Engineer: The target is a DUF4279 domain-containing protein from Streptomyces: MNQQARPGESWTLTDVTLLIQKPDLDPEDVTRRLDIQPSAVRNPGVDRWGPPGETSGQWRLQCDERTTRTFSEQLHFILAAAEGRTSVLQSLNAEGCEISIVIGGYAANDSQLSLTAAELIRLARLDIPLTLTPSLSER

The starting binder is a nanobody: EVQLVESGGGLVQAGGSLRLSCAASGSSFRLSILGWYRQAPGKQRVVVASINPLGSTTYSNSVKGRFTISRDNAKNTVYLQMNSLKPEDTAVYYCWLYDFIGFSYWGQGTQVTVSS

Co-folded model of the target and the binder:
């Protein structure tokens, strides 16, 4: 399998994240129901230095960068985790959680991010919004 | 949960040096922008320095040439080397992590006091 698309340069420092947010989220409940240890959580509340108003609770599953180095590996890890828990994810969504798959990375000029048709089919079957959050190299 | 722990603050004479460290846990450090802010007594918190995932740095005018920010992704640690310290640098220094999803995280702060 090719690790990068051609002909342009790929994004660097990519991350694929399963993100679950809700104003009153209980991240421990999400962990128990998904049976997945998250990579990071944020409890609901007001951050002393954050934006005015309420900060939503957050539960994130990200790839372990020591074992998943390519964008394709990162995407497949997150897809597999979500595909194993579609019923729970649907219940969480019905309860008011915003659930998304977030793809981030540093996009140099003329760089690309590519997904195969098979990857797109898997994403479509999950019915979870895909969010792309590229950062420019000067940021 | 994301946690940031600062260390290295203290009391130092004007002209002296200090090195601040901030260890991060529970987040994707390598994809985050790291920084240092400071808050002097009675003043607003202001940016001191930042470093992006690619190693590009930004400094406030008041510290350019005297302070150096660096990061060690293997140790999940960001540093602030502070040289030629002035009494005006007296403040609580806060570590800042800005992740690629757009959330900010802050340390509890470490006091730096520069006596004349």
């Amino acid at each position: 399998m090719n690790q990068q698309a051609r002909p342009g340069e790929s994004w660097t420092l990519t991350d694929v994240t399963l993100l679950i947010q809700k104003p009153d989220l209980d991240p421990e409940d999400v962990t128990r129901r998904l049976d997945i240890q998250p990579s990071a959580v944020r409890n609901p509340g007001v951050d002393r230095w954050g934006p005015p108003g309420e900060t939503s609770g957050q539960w994130r599953l990200q790839c372990d960068e020591r074992t998943t180095r390519t964008f394709s590996e990162q995407l497949h890890f997150i897809l597999a985790a979500a595909e194993g828990r579609t019923s729970v994810l649907q219940s969480l969504n019905a309860e008011g959680c915003e659930i998304s798959i977030v793809i981030g990375g540093y996009a140099a000029n003329d760089s690309q991010l590519s997904l195969t048709a098979a990857e797109l089919i898997r994403l479509a079957r999950l019915d979870i919004p895909l969010t792309l959050t590229p950062s420019l190299s000067e940021r | 949960e994301v946690q940031l722990v600062e260390s290295g603050g203290g009391l130092v004479q004007a002209g002296g040096s200090l090195r601040l460290s901030c260890a991060a846990s529970g987040s994707s450090f390598r994809l985050s922008i790291l920084g240092w802010y400071r808050q002097a007594p009675g003043k607003q918190r202001v940016v001191v320095a930042s470093i992006n995932p690619l190693g590009s740095t930004t400094y406030s005018n008041s510290v350019k040439g005297r302070f150096t920010i660096s990061r060690d992704n293997a140790k999940n640690t960001v540093y602030l080397q502070m040289n030629s310290l002035k009494p005006e640098d007296t403040a609580v220094y806060y570590c800042w992590l800005y992740d690629f999803i757009g959330f900010s995280y802050w340390g509890q702060g470490t006091q730096v006091t520069v006596s004349s």

How does it sit?

Analyst: It has no reliable placement on the target. All structures and outcomes here are computed, with nothing measured in a lab. Residues are numbered sequentially along each chain, not by an antibody scheme.

Engineer: What do L54N in CDR2 and S104Q in CDR3 do?

Analyst: Neither original residue has contacts we can trust. The variant ranks worse, so the start remains the current lead. Its placement is also uncertain, leaving the loss unexplained.

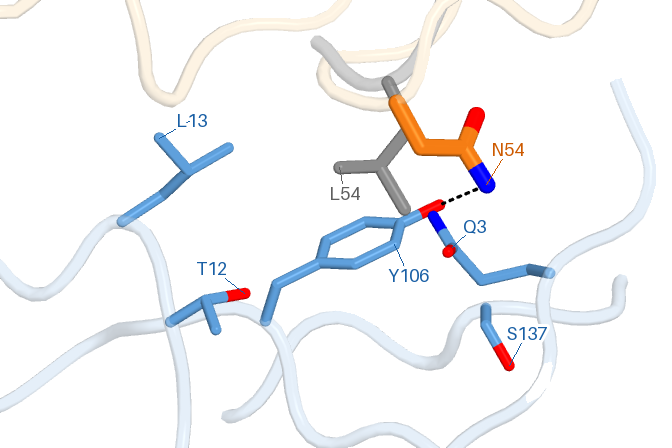
L54N is shown with target Leu13 and Tyr106, with the old side chain gray, the new one orange and target residues blue. Dashes in these pictures mark polar contacts in a single prediction; the text follows the consensus of the predictions, so the two can differ.

Engineer: And R30T, in CDR1?

Analyst: The binder's Arg30 has no known partner. Predicted binding is essentially unchanged, the nanobody still finds no settled position, and the substitution is dropped.

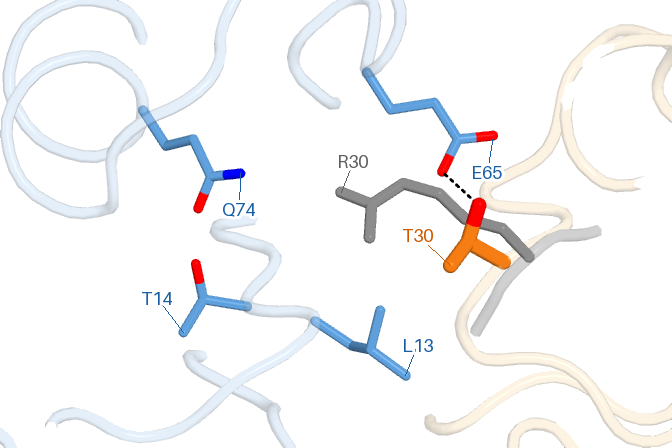
R30T is shown with target Leu13, Thr14 and Glu65.

Engineer: What about S28R, in the same loop?

Analyst: The binder's Ser28 likewise has no assignable contacts. This is computed to be favorable and becomes the current lead. The nanobody now has a defined position, with Arg28 forming salt bridges to target Asp15 and Glu65, lying against Gln62 and hydrogen bonding to the Cys63 backbone. A long, positive side chain probably anchors it at this acidic patch.

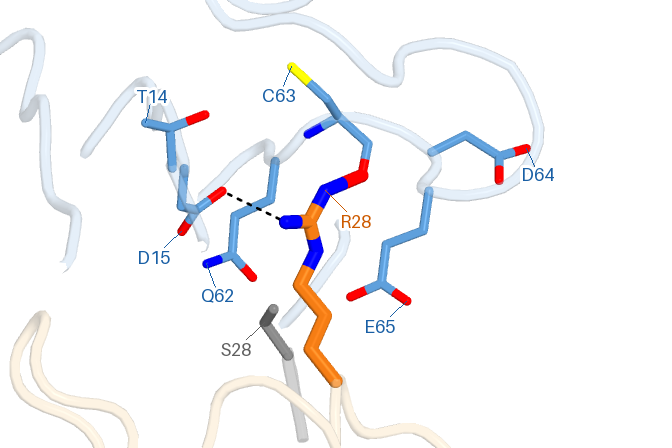
S28R is shown with target Asp15, Gln62, Cys63 and Glu65.

Engineer: How about L31Q in CDR1, with L54R and S56T in CDR2?

Analyst: Leu31 rests on target Leu13 and Leu54 on target Tyr106, while the binder's Ser56 has no consistent partner. Predicted binding is reduced, and the current lead stays. The placement becomes uncertain again, perhaps because polar side chains replace hydrophobic contacts, though no single substitution can be blamed.

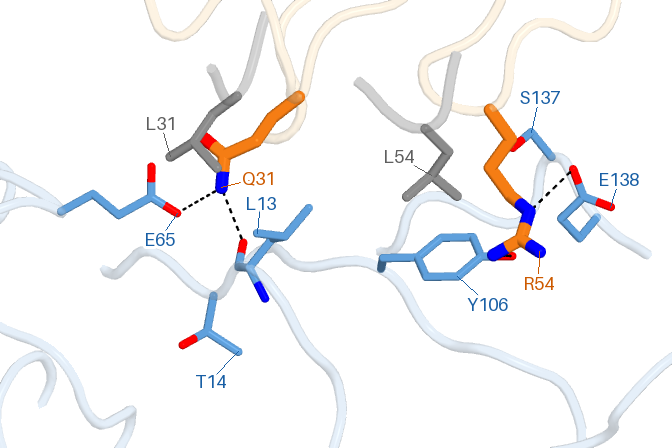
L54R and L31Q are shown with target Leu13 and Tyr106.

Engineer: What happens with L31I plus F100L and F103S in CDR3?

Analyst: Leu31 touches target Leu13, Phe100 covers target Gly104, Gly105 and Tyr106, and Phe103 leans on target Arg42 and Gln58. The result is a large predicted gain, and all three carry forward. Ile31 keeps target Leu13, adds Asp15 and makes a backbone hydrogen bond to Tyr106. Leu100 covers the same surface as before and adds a backbone hydrogen bond to target Thr133. Ser103 hydrogen bonds to target Gln58 and Arg60, and framework contacts shift from target Trp49 toward Gly50 and Pro51. Smaller side chains may seat CDR3 better, but this variant cannot divide the credit.

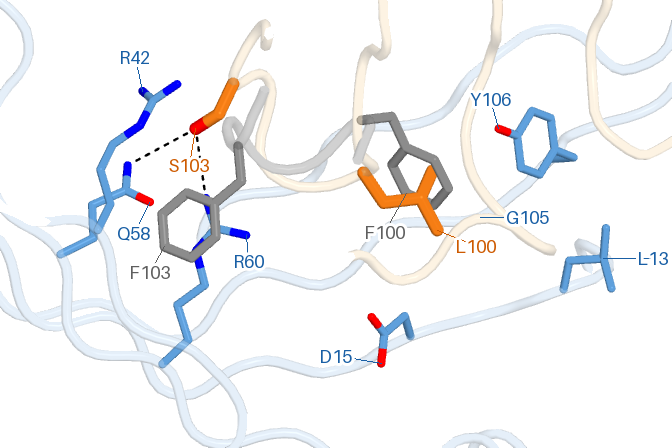
F100L and F103S are shown with target Gln58, Arg60 and Tyr106.

Engineer: And P53V and T58D in CDR2, together with L100H?

Analyst: Pro53 sits against target Leu13 and Tyr106, the binder's Thr58 makes no lasting contact, and Leu100 lies over the target's glycines. This ranks far worse and is discarded. With no dependable placement left, contacts cannot identify the cause.

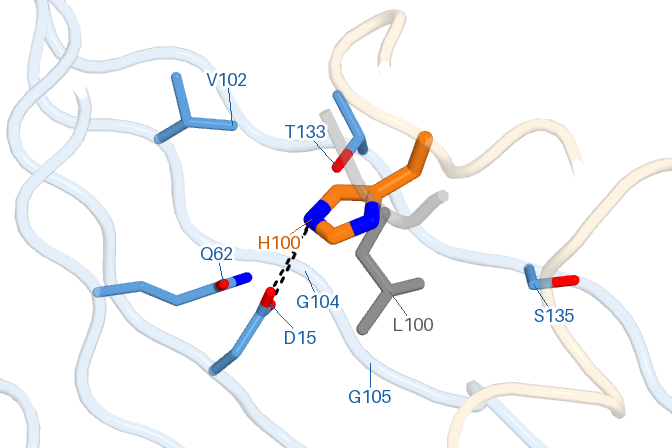
L100H is shown with target Gly104, Gly105 and Thr133.

Engineer: What does P53V do alone?

Analyst: It replaces that same proline beside target Leu13 and Tyr106. Predicted binding is sharply reduced, so proline stays. The defined placement disappears again, suggesting that the rigid ring shapes CDR2 for this surface. This substitution could account for the previous loss, although that does not clear the other two.

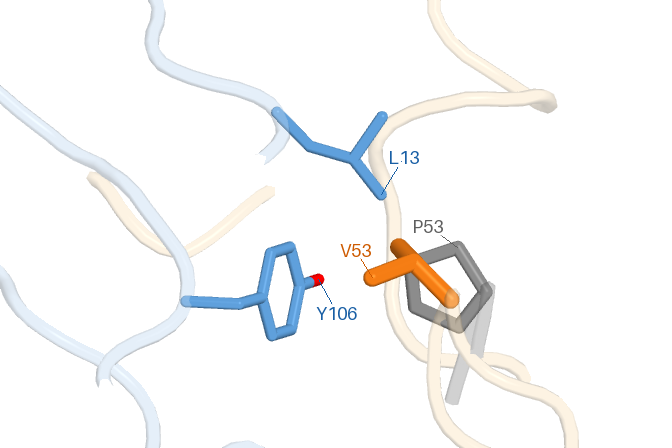
P53V, laid onto the earlier design's pose, is shown with target Leu13 and Tyr106.

Engineer: How about T58N with Y105W in CDR3?

Analyst: The binder's Thr58 has no regular partner, while Tyr105 lies against target Arg42 and hydrogen bonds to Arg60. Predicted binding is improved, making this the current lead. Asn58 only grazes target Arg139, and Trp105 keeps target Arg42 but loses the hydrogen bond. The broader ring may suit arginine's flat, charged end, though either substitution could be responsible.

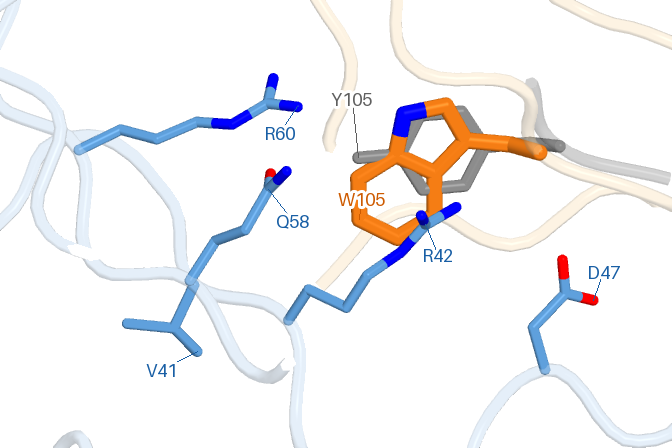
Y105W is shown with target Arg42 and Arg60.

Engineer: What about I33M in CDR1 and N52Y in CDR2?

Analyst: Ile33 brushes target Tyr106 and Ser135, and Asn52 hydrogen bonds to the target backbone at Ser137 and Arg139. The pair is computed to be unfavorable and is dropped. Met33 just reaches target Tyr106, while Tyr52 presses on target Tyr106 and Ser137. The binder's Leu54 loses target Ser137, and Ser56 its bond to the target's Glu138 backbone, so CDR2 may be displaced.

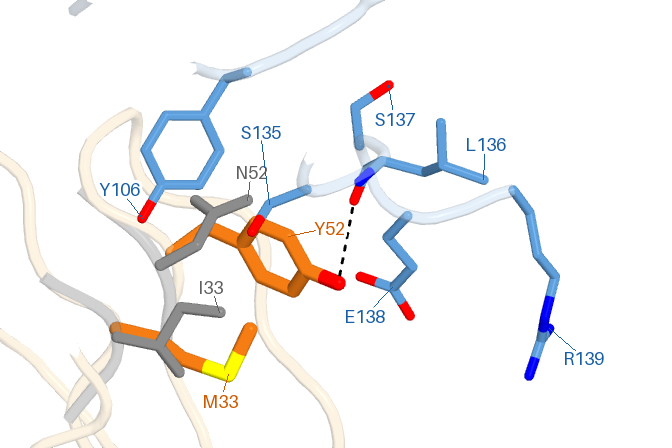
N52Y and I33M are shown with target Tyr106, Ser137 and Arg139.

Engineer: And S32A in CDR1 with D99S in CDR3?

Analyst: Ser32 lightly touches target Tyr106, and Asp99 forms a salt bridge with target Arg60. The variant ranks about the same and is not kept. Ala32 retains the light touch, but Ser99 has no stable contact. Target Arg60 also loses its bond to binder Ser103 while gaining contact with Trp105, which may compensate.

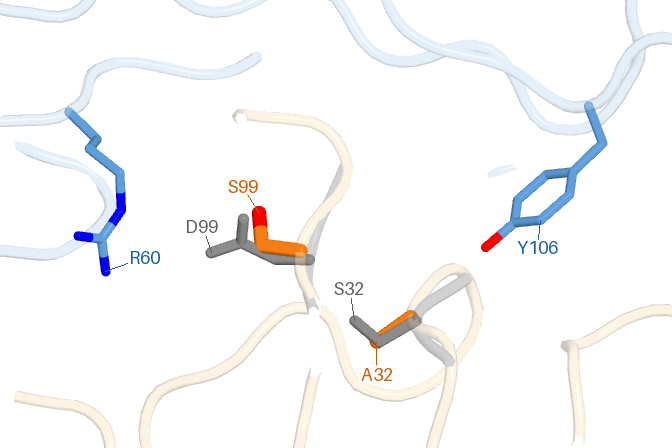
S32A and D99S are shown with target Arg60 and Tyr106.

Engineer: What does N52F do?

Analyst: It removes Asn52's hydrogen bonds to the target backbone at Ser137 and Arg139. Predicted binding is about unchanged, so asparagine stays. Phe52 rests on target Tyr106 and Glu138, and the backbones of binder Leu54 and Gly55 now bond to that glutamate, plausibly offsetting the lost bonds. Aromatic bulk alone therefore seems not to explain the loss with I33M and N52Y.

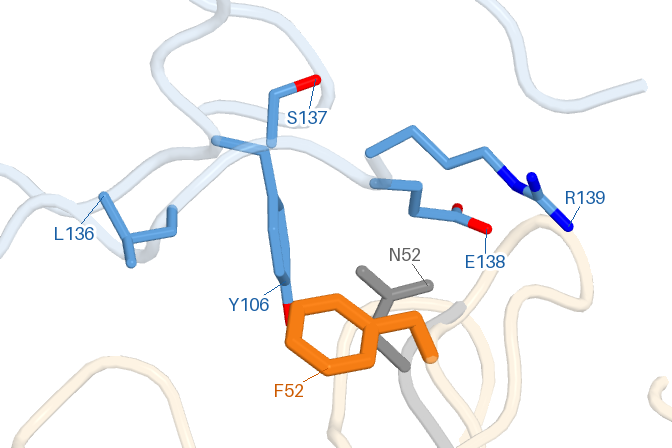
N52F is shown with target Tyr106 and Glu138.

Engineer: How does L54N fare by itself?

Analyst: In the current lead, Leu54 nestles against target Leu13 and Ser137. Replacing it brings a large predicted loss, so leucine remains. Asn54 scarcely reaches target Ser137, and binder Asn52 and Ser56 lose bonds to the target backbone. The hydrophobic contact probably steadies the surrounding loop.

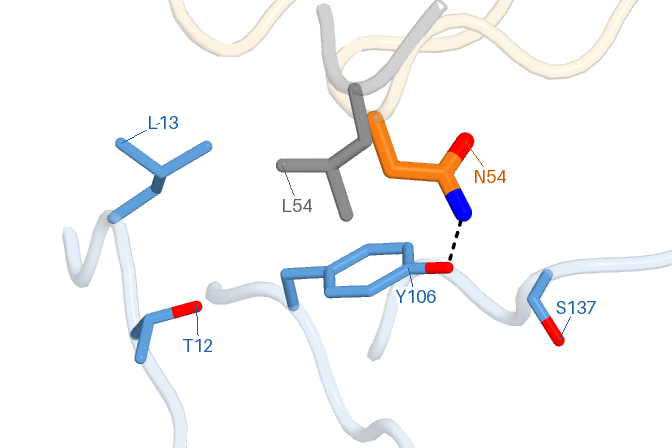
L54N is shown with target Leu13 and Ser137.

Engineer: And L100F, restoring the starting residue?

Analyst: Leu100 covers target Gly104, Gly105 and Tyr106, with its backbone bonded to Thr133. The reversal ranks far worse and is discarded. Phe100 shifts onto target Asp15, Val102 and Gly104 without the Thr133 bond. Ile31 also loses its bond to target Tyr106, and Arg28 its bond to target Gln62. A wholly nonpolar ring beside aspartate may offer little in return.

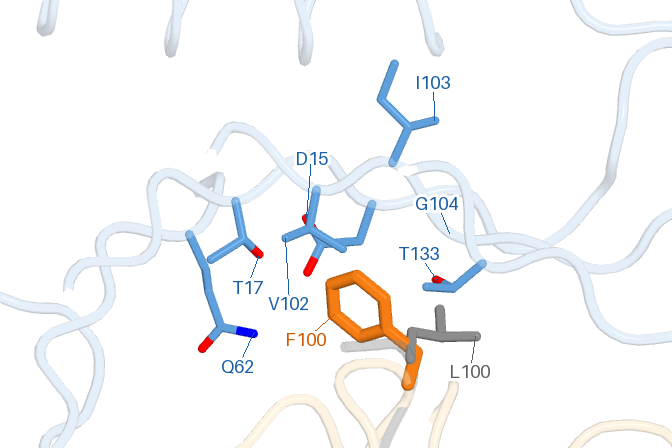
L100F is shown with target Asp15, Val102, Gly104 and Thr133.

Engineer: What about R28Y with N52K?

Analyst: Arg28 bridges target Asp15 and Glu65 and bonds to Gln62 and Cys63, while Asn52 holds the target backbone. Predicted binding is reduced, and neither is kept. Tyr28 hydrogen bonds to target Arg60 and Gln62, and Lys52 to the target's Leu136 backbone. The missing salt bridges are a likely cause, though lysine may contribute.

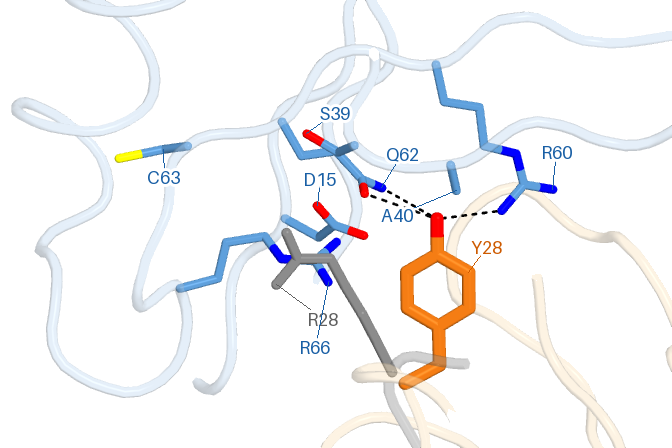
R28Y is shown with target Asp15, Arg60 and Gln62.

Engineer: And Y98H with L100Y, both in CDR3?

Analyst: The binder's Tyr98 has no persistent contact, while Leu100 covers target Gly104 through Tyr106 and bonds to Thr133. This ranks better, and both carry forward. His98 also lacks a steady partner. Tyr100 lies on target Asp15, Val102, Ile103 and Gly104, keeps the Thr133 bond, and hydrogen bonds to Asp15 and Thr17. Its hydroxyl may supply what phenylalanine lacks here, although Y98H could share the credit.

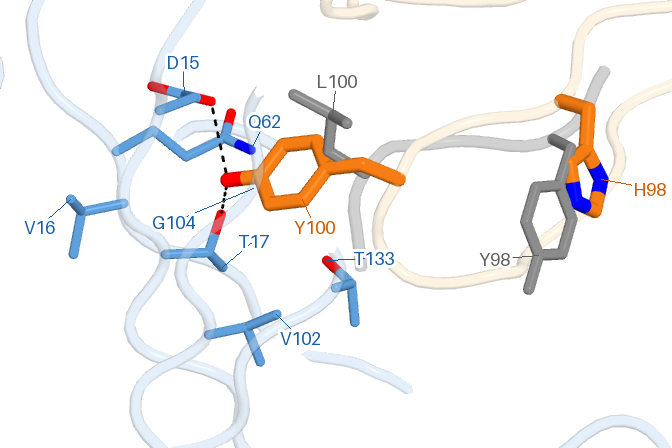
L100Y and Y98H are shown with target Asp15, Thr17, Val102 and Thr133.

Engineer: Which design comes out best overall?

Analyst: That variant, with this sequence: EVQLVESGGGLVQAGGSLRLSCAASGSRFRISILGWYRQAPGKQRVVVASINPLGSTNYSNSVKGRFTISRDNAKNTVYLQMNSLKPEDTAVYYCWLHDYIGSSWWGQGTQVTVSS

Relative to the start, it carries S28R, L31I, T58N, Y98H, F100Y, F103S and Y105W. It ranks far better and has a confidently predicted interface.

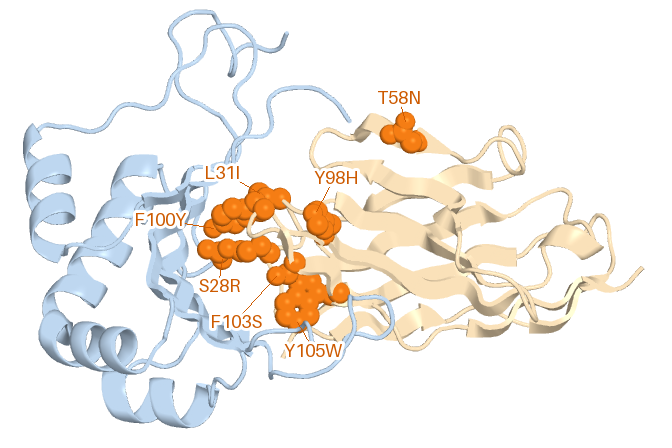
The final complex shows the target in pale blue, the binder in pale orange and side chains that differ from the start as orange spheres.

Engineer: So what does this target want from a binder?

Analyst: The predictions favor arginine at binder position 28, facing target Asp15 and Glu65, and nonpolar Ile31, Pro53 and Leu54 around target Leu13 and Tyr106. At position 100, they favor leucine or tyrosine, both of which keep the backbone bond to target Thr133, with tyrosine seen only alongside His98.

The target's Arg42, Gln58 and Arg60 are met by small, polar Ser103 and aromatic Trp105, though neither is assessed alone. The binder's Ile101 adds packing on target Leu19 and Val102, and framework Arg45, Tyr94 and Trp106 gather around target Trp49.

Binder positions 32, 52 and 99 tolerate some change. The clearest things to avoid, each a large predicted loss by itself, are valine at 53, asparagine at 54 and phenylalanine at 100.